Engineer: The target is a cold shock domain-containing protein from Photobacterium: MKTIAIVKWFDKERGHGFCNEFCVIKGDVISSNDVFIHYSDIESQGFKKLNKGELIKCSIVRTERGTQAREITRFVK

The starting antibody Fv, numbered sequentially along VH and VL: VH: QVQLQESGPGLVKPSETLSLTCSVSGASITTDSWIWIRQPAGKGLEWIGRFSYYIGTDYNPSLRSRVTMSVDTSKNQFSLKLTSVTAADTAVYYCARSNLRSPDYDVFRYWGQGTLVTVSS VL: DIQMTQSPATLSASVGDRVSITCRASQSIDDKLAWYQQKPGKAPKLLIYKASTLQSGVPSRFSGSGSGSEFTLTISSLQPDDFAIYYCQQYKSLPITFGQGTKVEIK

Folding the sequences together gives this model.
Amino acid sequence: MKTIAIVKWFDKERGHGFCNEFCVIKGDVISSNDVFIHYSDIESQGFKKLNKGELIKCSIVRTERGTQAREITRFVK
Amino acid sequence: QVQLQESGPGLVKPSETLSLTCSVSGASITTDSWIWIRQPAGKGLEWIGRFSYYIGTDYNPSLRSRVTMSVDTSKNQFSLKLTSVTAADTAVYYCARSNLRSPDYDVFRYWGQGTLVTVSS
Amino acid sequence: DIQMTQSPATLSASVGDRVSITCRASQSIDDKLAWYQQKPGKAPKLLIYKASTLQSGVPSRFSGSGSGSEFTLTISSLQPDDFAIYYCQQYKSLPITFGQGTKVEIK
């Protein structure tokens, strides 16, 4: 259910951004399809922000608006 | 090739509602950000609001009580309504497009030609 | 709201001149600044974004600099096509705001 994605960018002030599904073994994206991130989907006890190039673990779901990441946690190598 | 075209009445009476439509060709309006900006004659630019499916709609607070933006996906159009107009609302109205997927997503790369709306007082 | 103030309001120059336009923000906007060119009867055209990044198709004589609250648009050698009104725009925070404009006209 969950997969790995790489953060393309995240706007910390407005609380949204995009990521791409990522293959850790190849060290490269699986698809150029942009997956939307909203801060409310980040599962964190503290400050909810993400940095460009950071790896995350998430569920990718299709919505009426497009693909969105859910249940987002940091991926620890 | 993406093209934007504003349409609507060029003359609106005071206290009535200004209604404009932006027709989009060459791209689906469900995929990006869509903007209204206006410019009174010989003056600067004023951002009215932005719509995108992922983020929703944001309005300029100075206009928020009078402005509504809407979308018709079947016609690939987005629209502006501004209620209770006065002479101060006379301006050239532009629709614009920005790239939602860019970190610079409030930068306006594509603009319509603009349409003059005059509010007769 | 973040107020954007441009100077000068009008700049008279000759073909070949180096000209500079300043844009000042009422608070820090980091590098979230764009420059537009507008000719009579036309929509604005994007020149520069992220303070210094040249938009595709814009001549290299245009350059941008600055960060925080003070920014400069420079035209290294003014051409006849460059006589227009120039606007800066911040996109750090909503509402999006523009400068009042600088008219570059022939001397």
């Amino acid at each position: 259910m969950k997969t790995i994605a790489i953060v393309k960018w995240f706007d910390k002030e407005r609380g949204h951004g995009f990521c791409n599904e990522f293959c850790v073994i190849k060290g490269d994206v699986i698809s150029s399809n942009d997956v939307f991130i909203h801060y409310s989907d980040i599962e964190s006890q503290g400050f909810k922000k993400l940095n460009k190039g950071e790896l995350i673990k998430c569920s990718i779901v299709r919505t009426e608006r497009g693909t969105q990441a859910r249940e987002i946690t940091r991926f620890v190598k | 090739q993406v093209q934007l075209q504003e349409s609507g009445p060029g003359l609106v009476k005071p206290s009535e509602t200004l209604s404009l439509t932006c027709s989009v060709s060459g791209a689906s309006i469900t995929t990006d950000s869509w903007i209204w900006i206006r410019q009174p004659a010989g003056k600067g630019l004023e951002w009215i609001g932005r719509f995108s499916y992922y983020i929703g709609t944001d309005y300029n607070p100075s206009l928020r009580s009078r402005v509504t933006m809407s979308v018709d996906t079947s016609k690939n159009q987005f629209s502006l309504k501004l209620t209770s107009v006065t002479a101060a609302d006379t301006a050239v109205y532009y629709c614009a497009r920005s790239n939602l997927r860019s970190p610079d997503y409030d930068v306006f790369r594509y603009w319509g030609q603009g349409t003059l709306v005059t509010v007769s007082s | 709201d973040i107020q954007m103030t441009q100077s000068p309001a009008t700049l008279s120059a000759s073909v070949g001149d180096r000209v500079s336009i300043t844009c000042r923000a009422s608070q820090s906007i980091d590098d979230k600044l764009a420059w537009y060119q507008q000719k009579p009867g036309k929509a604005p055209k994007l020149l520069i974004y992220k303070a210094s990044t040249l938009q595709s198709g814009v001549p290299s004589r245009f350059s941008g600099s600055g960060s925080g609250s003070e920014f400069t648009l420079t035209i290294s050698s003014l051409q006849p096509d460059d006589f227009a009104i120039y606007y800066c725009q911040q996109y750090k925070s909503l509402p999006i705001t523009f400068g009042q404009g600088t008219k570059v006209e022939i001397k």

Analyst: The structures and binding effects are all computed rather than measured, so they may be mistaken.

Engineer: The first trial pairs VH I55→Y with VH Y105→K. VH I55 rests on the target's H16, while VH Y105 lies against the target's W9, R14 and H16 and hydrogen-bonds to D11, R14 and H16. Would the pair change binding?

Analyst: Yes, it is predicted to be far weaker, with no reliable placement on the target. Lysine removes a well-connected ring and brings positive charge near the target's R14, which may be costly, though either substitution could be responsible.

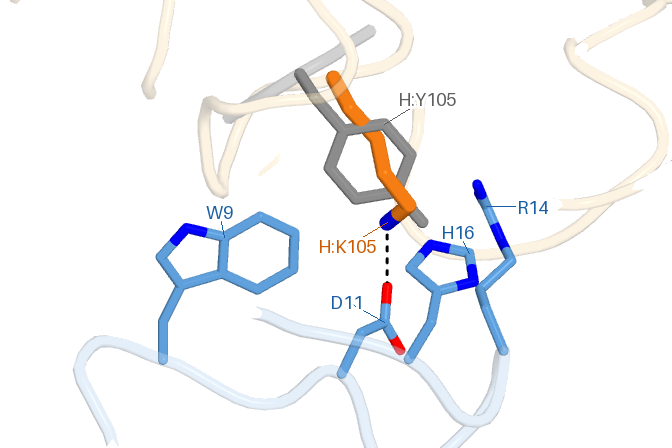
VH Y105→K beside W9, D11, R14 and H16, with the old side chain gray, the new one orange and the target's residues blue. Here and below, any dashes link polar atoms that lie close in one sampled model; the text counts only contacts that most of the models share.

Engineer: Take VH Y54→W with VL K92→H. The tyrosine meets the target's F18, F36, R65 and G66 and hydrogen-bonds to the backbone of R65 and T67. The lysine touches the target's E13. Better, worse or tie?

Analyst: Worse, by prediction. Tryptophan reaches F36, R65, G66 and T67 but loses F18 and the hydrogen bonds, perhaps because the larger ring sits differently. The histidine leaves E13 and only grazes R14.

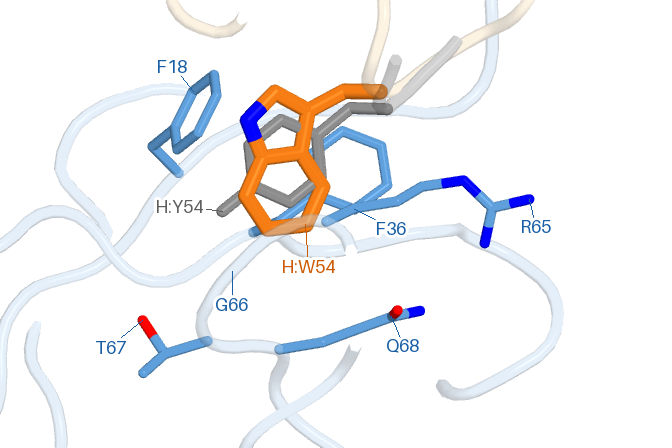
VH Y54→W among the target's F18, F36, R65, G66 and T67.

Engineer: Now VH Y53→R and VH R101→Y. VH Y53 contacts the target's R65, including a hydrogen bond from its own backbone. VH R101 lies on the target's F18 and D34, forms a salt bridge with D34 and has a backbone bond to W9. Would binding be better or worse?

Analyst: Better, in the prediction, so both carry forward. VH R53 lies along R65 and hydrogen-bonds to its backbone. VH Y101 keeps the W9 bond and the packing, although the salt bridge goes, as does VH Y105's bond to D11. A ring may suit the aromatic F18, but the two effects can't be separated.

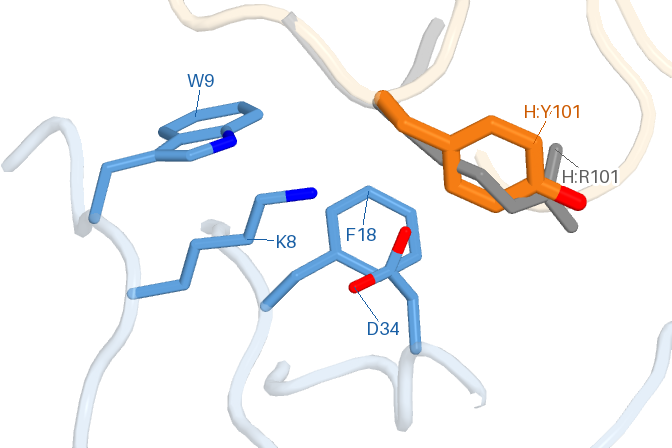
VH R101→Y near the target's W9, F18 and D34.

Engineer: What about VH R53→Y with VL S93→W? The arginine has that hold on the target's R65, and the serine only brushes E13 and R14. Is binding better than in the running best, or not?

Analyst: Not better; it is expected to be worse. The tryptophan settles against E13, but the restored tyrosine scarcely reaches R65. That hints that arginine's bond to the target backbone is useful.

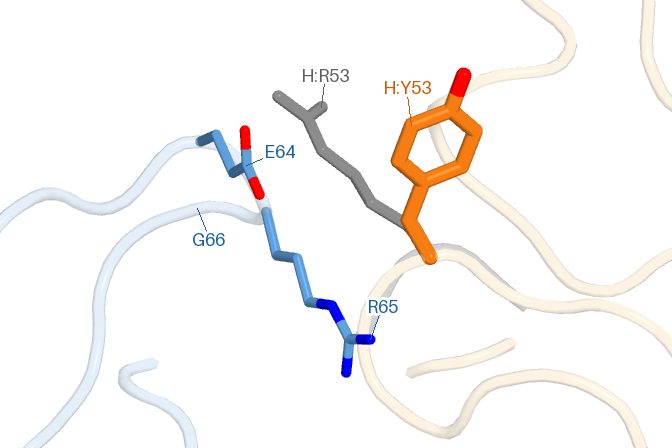
VH R53→Y beside the target's E64, R65 and G66.

Engineer: In VH CDR3, Y105 covers the target's W9, R14 and H16, hydrogen-bonding to the last two, and D106 forms a salt bridge with R14. Say whether VH Y105→L with VH D106→G raises binding.

Analyst: It doesn't; predicted binding falls sharply, and no dependable complex emerges. Leucine's side chain can't hydrogen-bond and glycine has no charge, so the target's R14 probably loses two partners at once.

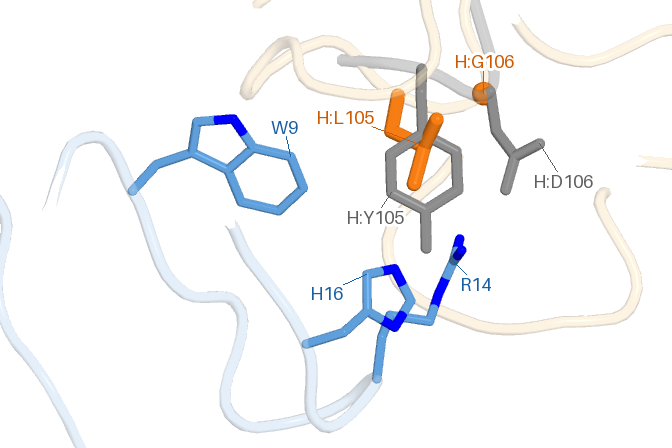
VH Y105→L and VH D106→G laid onto the earlier design's pose, by the target's W9, R14 and H16.

Engineer: VH Y101 sits on the target's F18 and D34 with its backbone bonded to W9, which VH S102 just skims. Would VH Y101→M with VH S102→M bind any differently from the running best?

Analyst: Yes, much more weakly, the prediction says. The binding position becomes uncertain, so contacts can't explain it. Two long, flexible side chains might unsettle the loop beside W9.

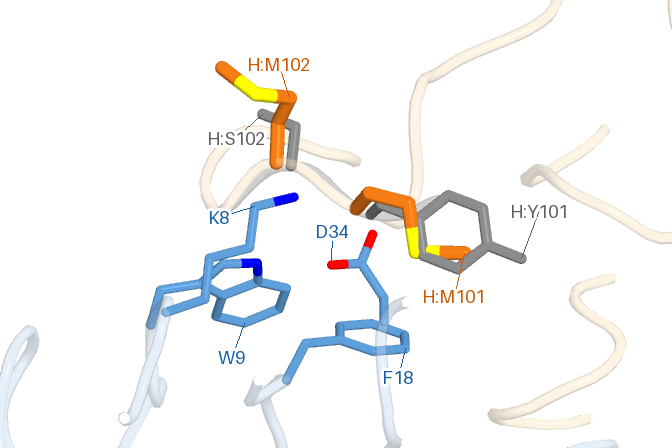
VH Y101→M and VH S102→M near the target's W9, F18 and D34.

Engineer: VH Y101→S replaces that same ring on the target's F18 and D34, and VL L94→N replaces a leucine lightly touching R14. Tag the variant better, worse or tie.

Analyst: Worse, as modelled. Serine keeps the W9 bond and both neighbors, even adding a hydrogen bond to D34, and VH I55 gains the target's F36. The asparagine makes no lasting contact. Smaller side chains may simply bury less surface.

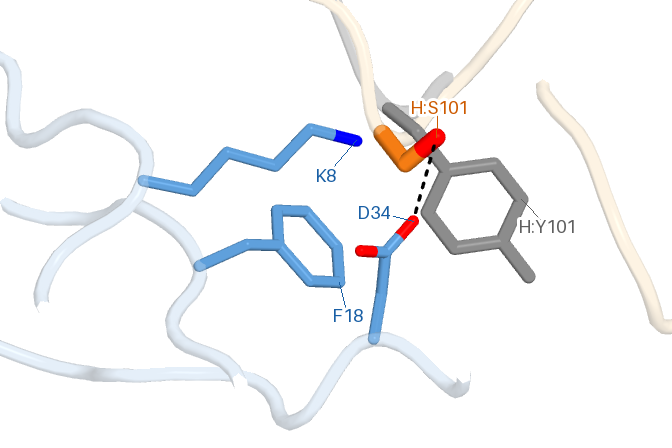
VH Y101→S with the target's K8, F18 and D34.

Engineer: Consider VH L100→R with VL L94→R. The VH leucine grazes the target's W9 and F18, and the VL leucine grazes R14. Better or worse afterward?

Analyst: Far worse, apparently: the prediction finds no convincing fit. One arginine would crowd an aromatic surface and the other approach a like charge, either of which could be unfavorable.

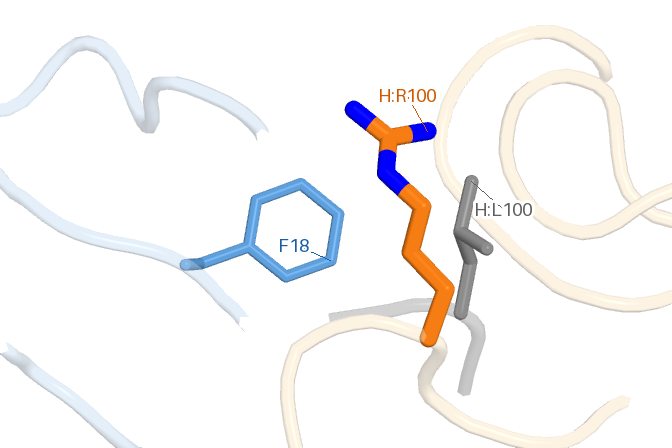
VH L100→R next to the target's F18.

Engineer: VH Y54→I comes with VL Y91→W. VH Y54 touches the target's F18, F36, R65 and G66, bonding through its own backbone to R65 and also to T67's backbone. VL Y91 has a backbone bond to the target's R14. Is binding better, or not?

Analyst: Not better; it is predicted to be about the same, and the running best stays. Isoleucine loses F18 and T67 but keeps the rest, and tryptophan keeps the R14 bond, which uses the main chain. VH I55 picks up F36 and VH Y105 regains D11, possibly offsetting the losses.

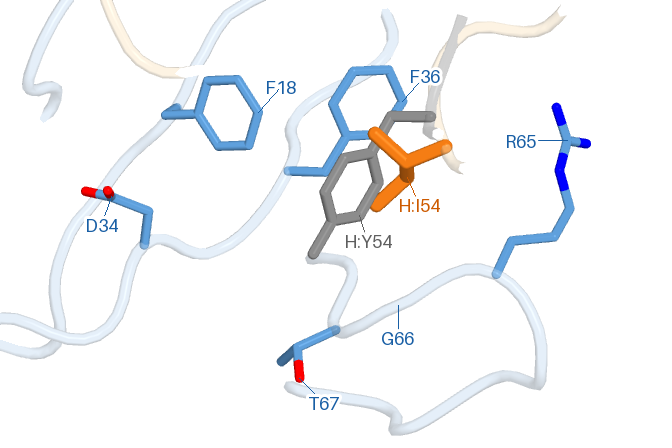
VH Y54→I among the target's F18, F36, R65, G66 and T67.

Engineer: VH R53 lies along the target's R65 and bonds to its backbone, while VH P103 rests on W9. Does VH R53→I with VH P103→R raise binding?

Analyst: It doesn't; it lowers the predicted binding. VH R103 touches W9 and D11 and bonds to F10's backbone, and VH Y105 regains D11. But isoleucine touches R65 without the hydrogen bond, and VH Y54 loses R65 altogether. That loosening may outweigh the gains.

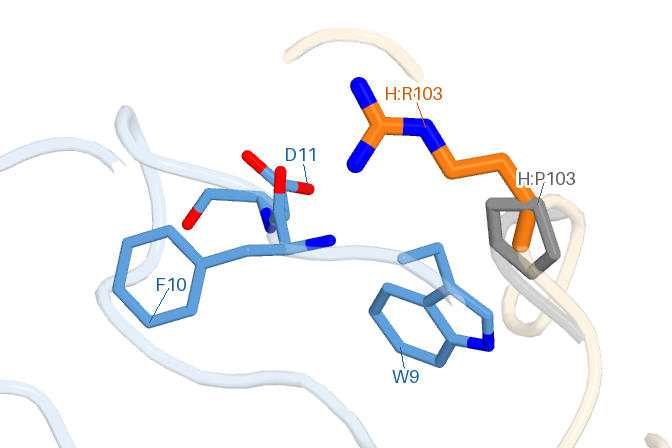
VH P103→R by the target's W9, F10 and D11.

Engineer: Next is VH Y101→E with VH D106→Q. The tyrosine has the target's W9, F18 and D34, and the aspartate pairs with R14. Would binding differ?

Analyst: Yes, it is computed to be far weaker, without a trustworthy bound structure. Glutamate would put negative charge beside the target's D34, and neutral glutamine can't keep the salt bridge. Both are plausible causes.

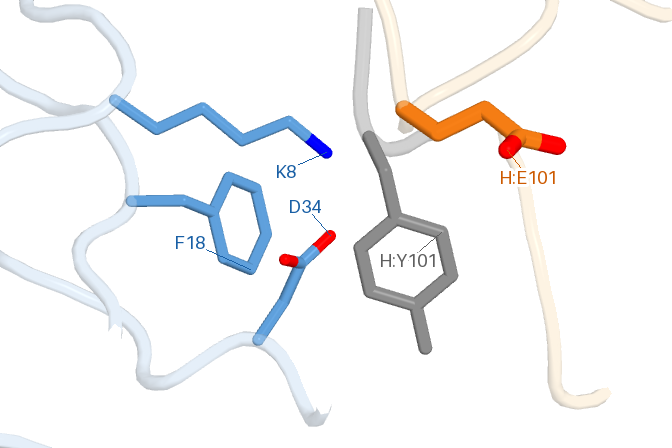
VH Y101→E near the target's K8, F18 and D34.

Engineer: In VH CDR2, Y54 spans the target's F18, F36 and R65 to T67, and I55 leans on H16. How would you tag VH Y54→R with VH I55→P?

Analyst: Much worse, by prediction, and the binder finds no well-defined position. Arginine brings charge to a largely hydrophobic patch beside R65, and proline may distort the loop.

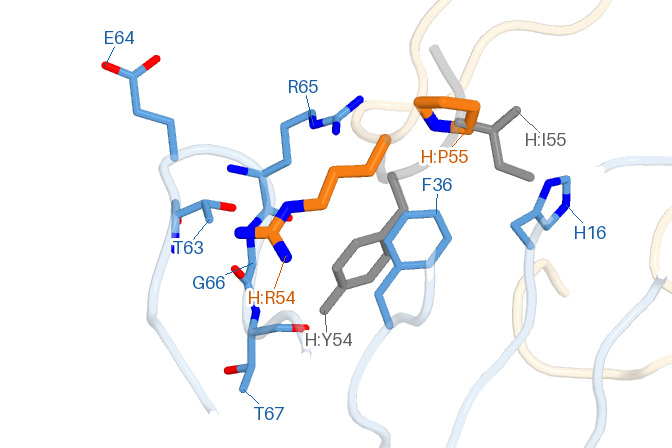
VH Y54→R and VH I55→P laid onto the earlier design's pose, near the target's H16, F36 and R65 to T67.

Engineer: Here VH Y101→S is paired with VH P103→E. The tyrosine packs against the target's F18 and D34, and both residues contact W9. Would it bind better or worse?

Analyst: Worse, the modelling suggests. Serine again keeps the contacts and adds a bond to D34, and glutamate still touches W9. The contacts don't explain the drop, though losing the ring's area or proline's stiffness might.

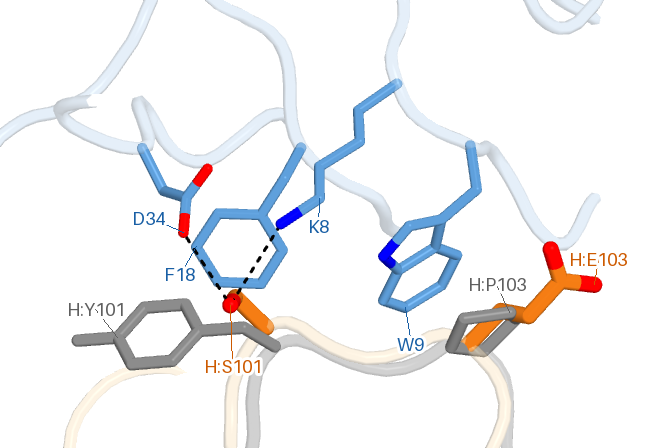
VH Y101→S and VH P103→E with the target's W9, F18 and D34.

Engineer: Take VH Y105→H with VL S93→Y. The tyrosine covers the target's W9, R14 and H16, hydrogen-bonding to the last two, and the serine hardly reaches E13 and R14. Is binding better, or not?

Analyst: Better, yes, as predicted, and both join the running best. Histidine keeps W9 and R14, gives up H16 and the old bonds, and hydrogen-bonds to D11. VL Y93 rests against E13. Elsewhere VH I55 gains F36 and VH Y54 loses its T67 bond. A compact polar ring may fit well near D11, but the VL substitution could contribute too.

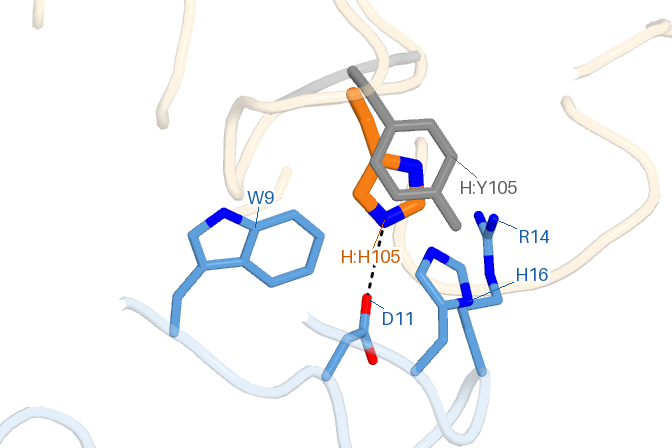
VH Y105→H beside the target's W9, D11, R14 and H16.

Engineer: VH Y54 now meets the target's F18, F36, R65 and G66, with its backbone bond to R65. VH H105 has W9, R14 and the D11 bond. Say whether VH Y54→L with VH H105→W raises binding.

Analyst: It doesn't; binding is expected to fall. Leucine loses G66 and the R65 bond, and tryptophan trades the D11 bond for contact with H16. VH R53 also loses its hydrogen bond, VH L100 leaves F18 and VH Y101 leaves D34, suggesting a poorer fit across the interface.

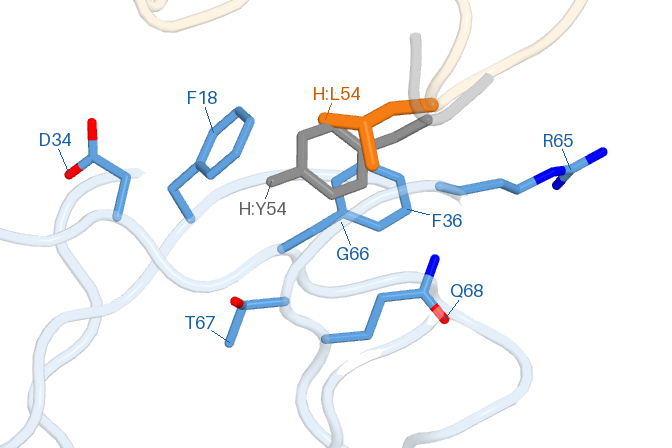
VH Y54→L among the target's F18, F36, R65 and G66.

Engineer: VH R53 and VH Y54 both hydrogen-bond to the target's R65, and VH Y54 also covers F18, F36 and G66. Would VH R53→Y with VH Y54→V bind differently from the running best?

Analyst: Yes, more weakly, according to the prediction. The tyrosine still touches R65, but both bonds go, and valine reaches only F36. It is probably too short to span the patch.

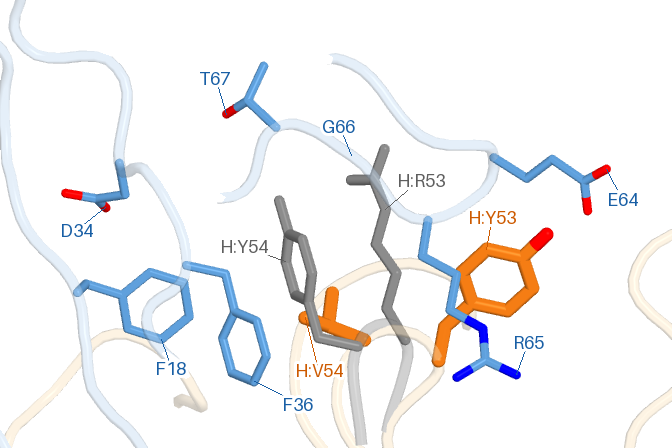
VH Y54→V and VH R53→Y near the target's F18, F36, R65 and G66.

Engineer: VH S52 has no consistent contact with the target, and VH L100 sits against its F18. Tag VH S52→H with VH L100→V: better, worse or tie?

Analyst: Better, in the prediction, so both are kept. Histidine just reaches the target's H16 and F36, and valine lightly touches W9 and F18. Such faint contacts don't account for the gain; the loops may simply sit more comfortably.

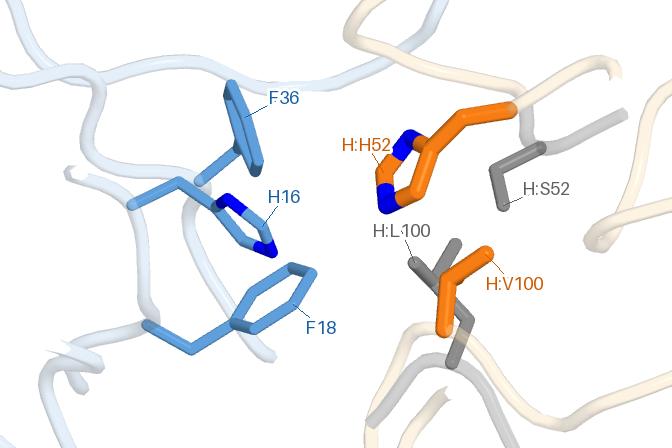
VH L100→V and VH S52→H by the target's H16, F18 and F36.

Engineer: Which design is best overall?

Analyst: That last one, with VH S52→H, Y53→R, L100→V, R101→Y and Y105→H, plus VL S93→Y. It is predicted to bind far better than the start, with a confidently modelled interface: VH: QVQLQESGPGLVKPSETLSLTCSVSGASITTDSWIWIRQPAGKGLEWIGRFHRYIGTDYNPSLRSRVTMSVDTSKNQFSLKLTSVTAADTAVYYCARSNVYSPDHDVFRYWGQGTLVTVSS VL: DIQMTQSPATLSASVGDRVSITCRASQSIDDKLAWYQQKPGKAPKLLIYKASTLQSGVPSRFSGSGSGSEFTLTISSLQPDDFAIYYCQQYKYLPITFGQGTKVEIK

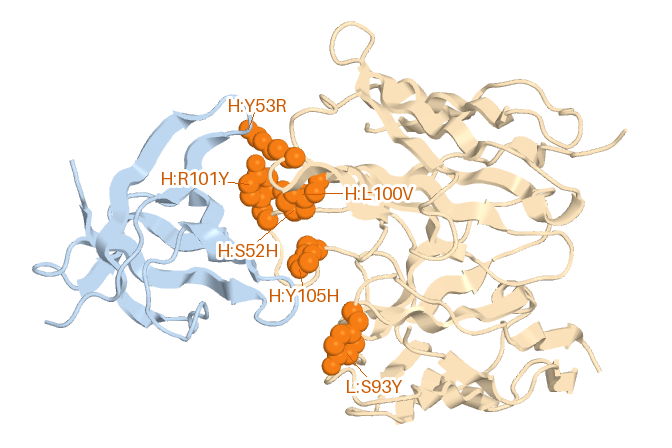
The final complex, target pale blue and binder pale orange, with side chains that differ from the start as orange spheres.

Engineer: What does this target want from a binder?

Analyst: The predictions favor covering its exposed rings, W9, H16, F18 and F36, while hydrogen-bonding to the polar groups around them. In VH CDR2, that means arginine at 53 for the target's R65 backbone, tyrosine at 54 for F18, F36, R65 and G66, and isoleucine at 55 for H16 and F36. Isoleucine at VH 54 also ties in one pairing, where it preserves the backbone bond to R65.

In VH CDR3, they favor a modest hydrophobic residue at 100, tyrosine at 101 over the target's F18 and D34, proline at 103 on W9, a polar ring such as histidine at 105 near D11, and aspartate at 106 for R14. VL Y91 and K92 hold R14 through their backbones, VL L94 packs against it, and VL Y93 covers E13.

They disfavor losing the hydrogen bonds to the target's R65, removing the ring at VH 105 or the charge at VH 106, placing an acid near D34, and adding positive charge at VH 54, 100 or 105 or VL 94. Every trial changes two residues, so each single-position preference remains an inference.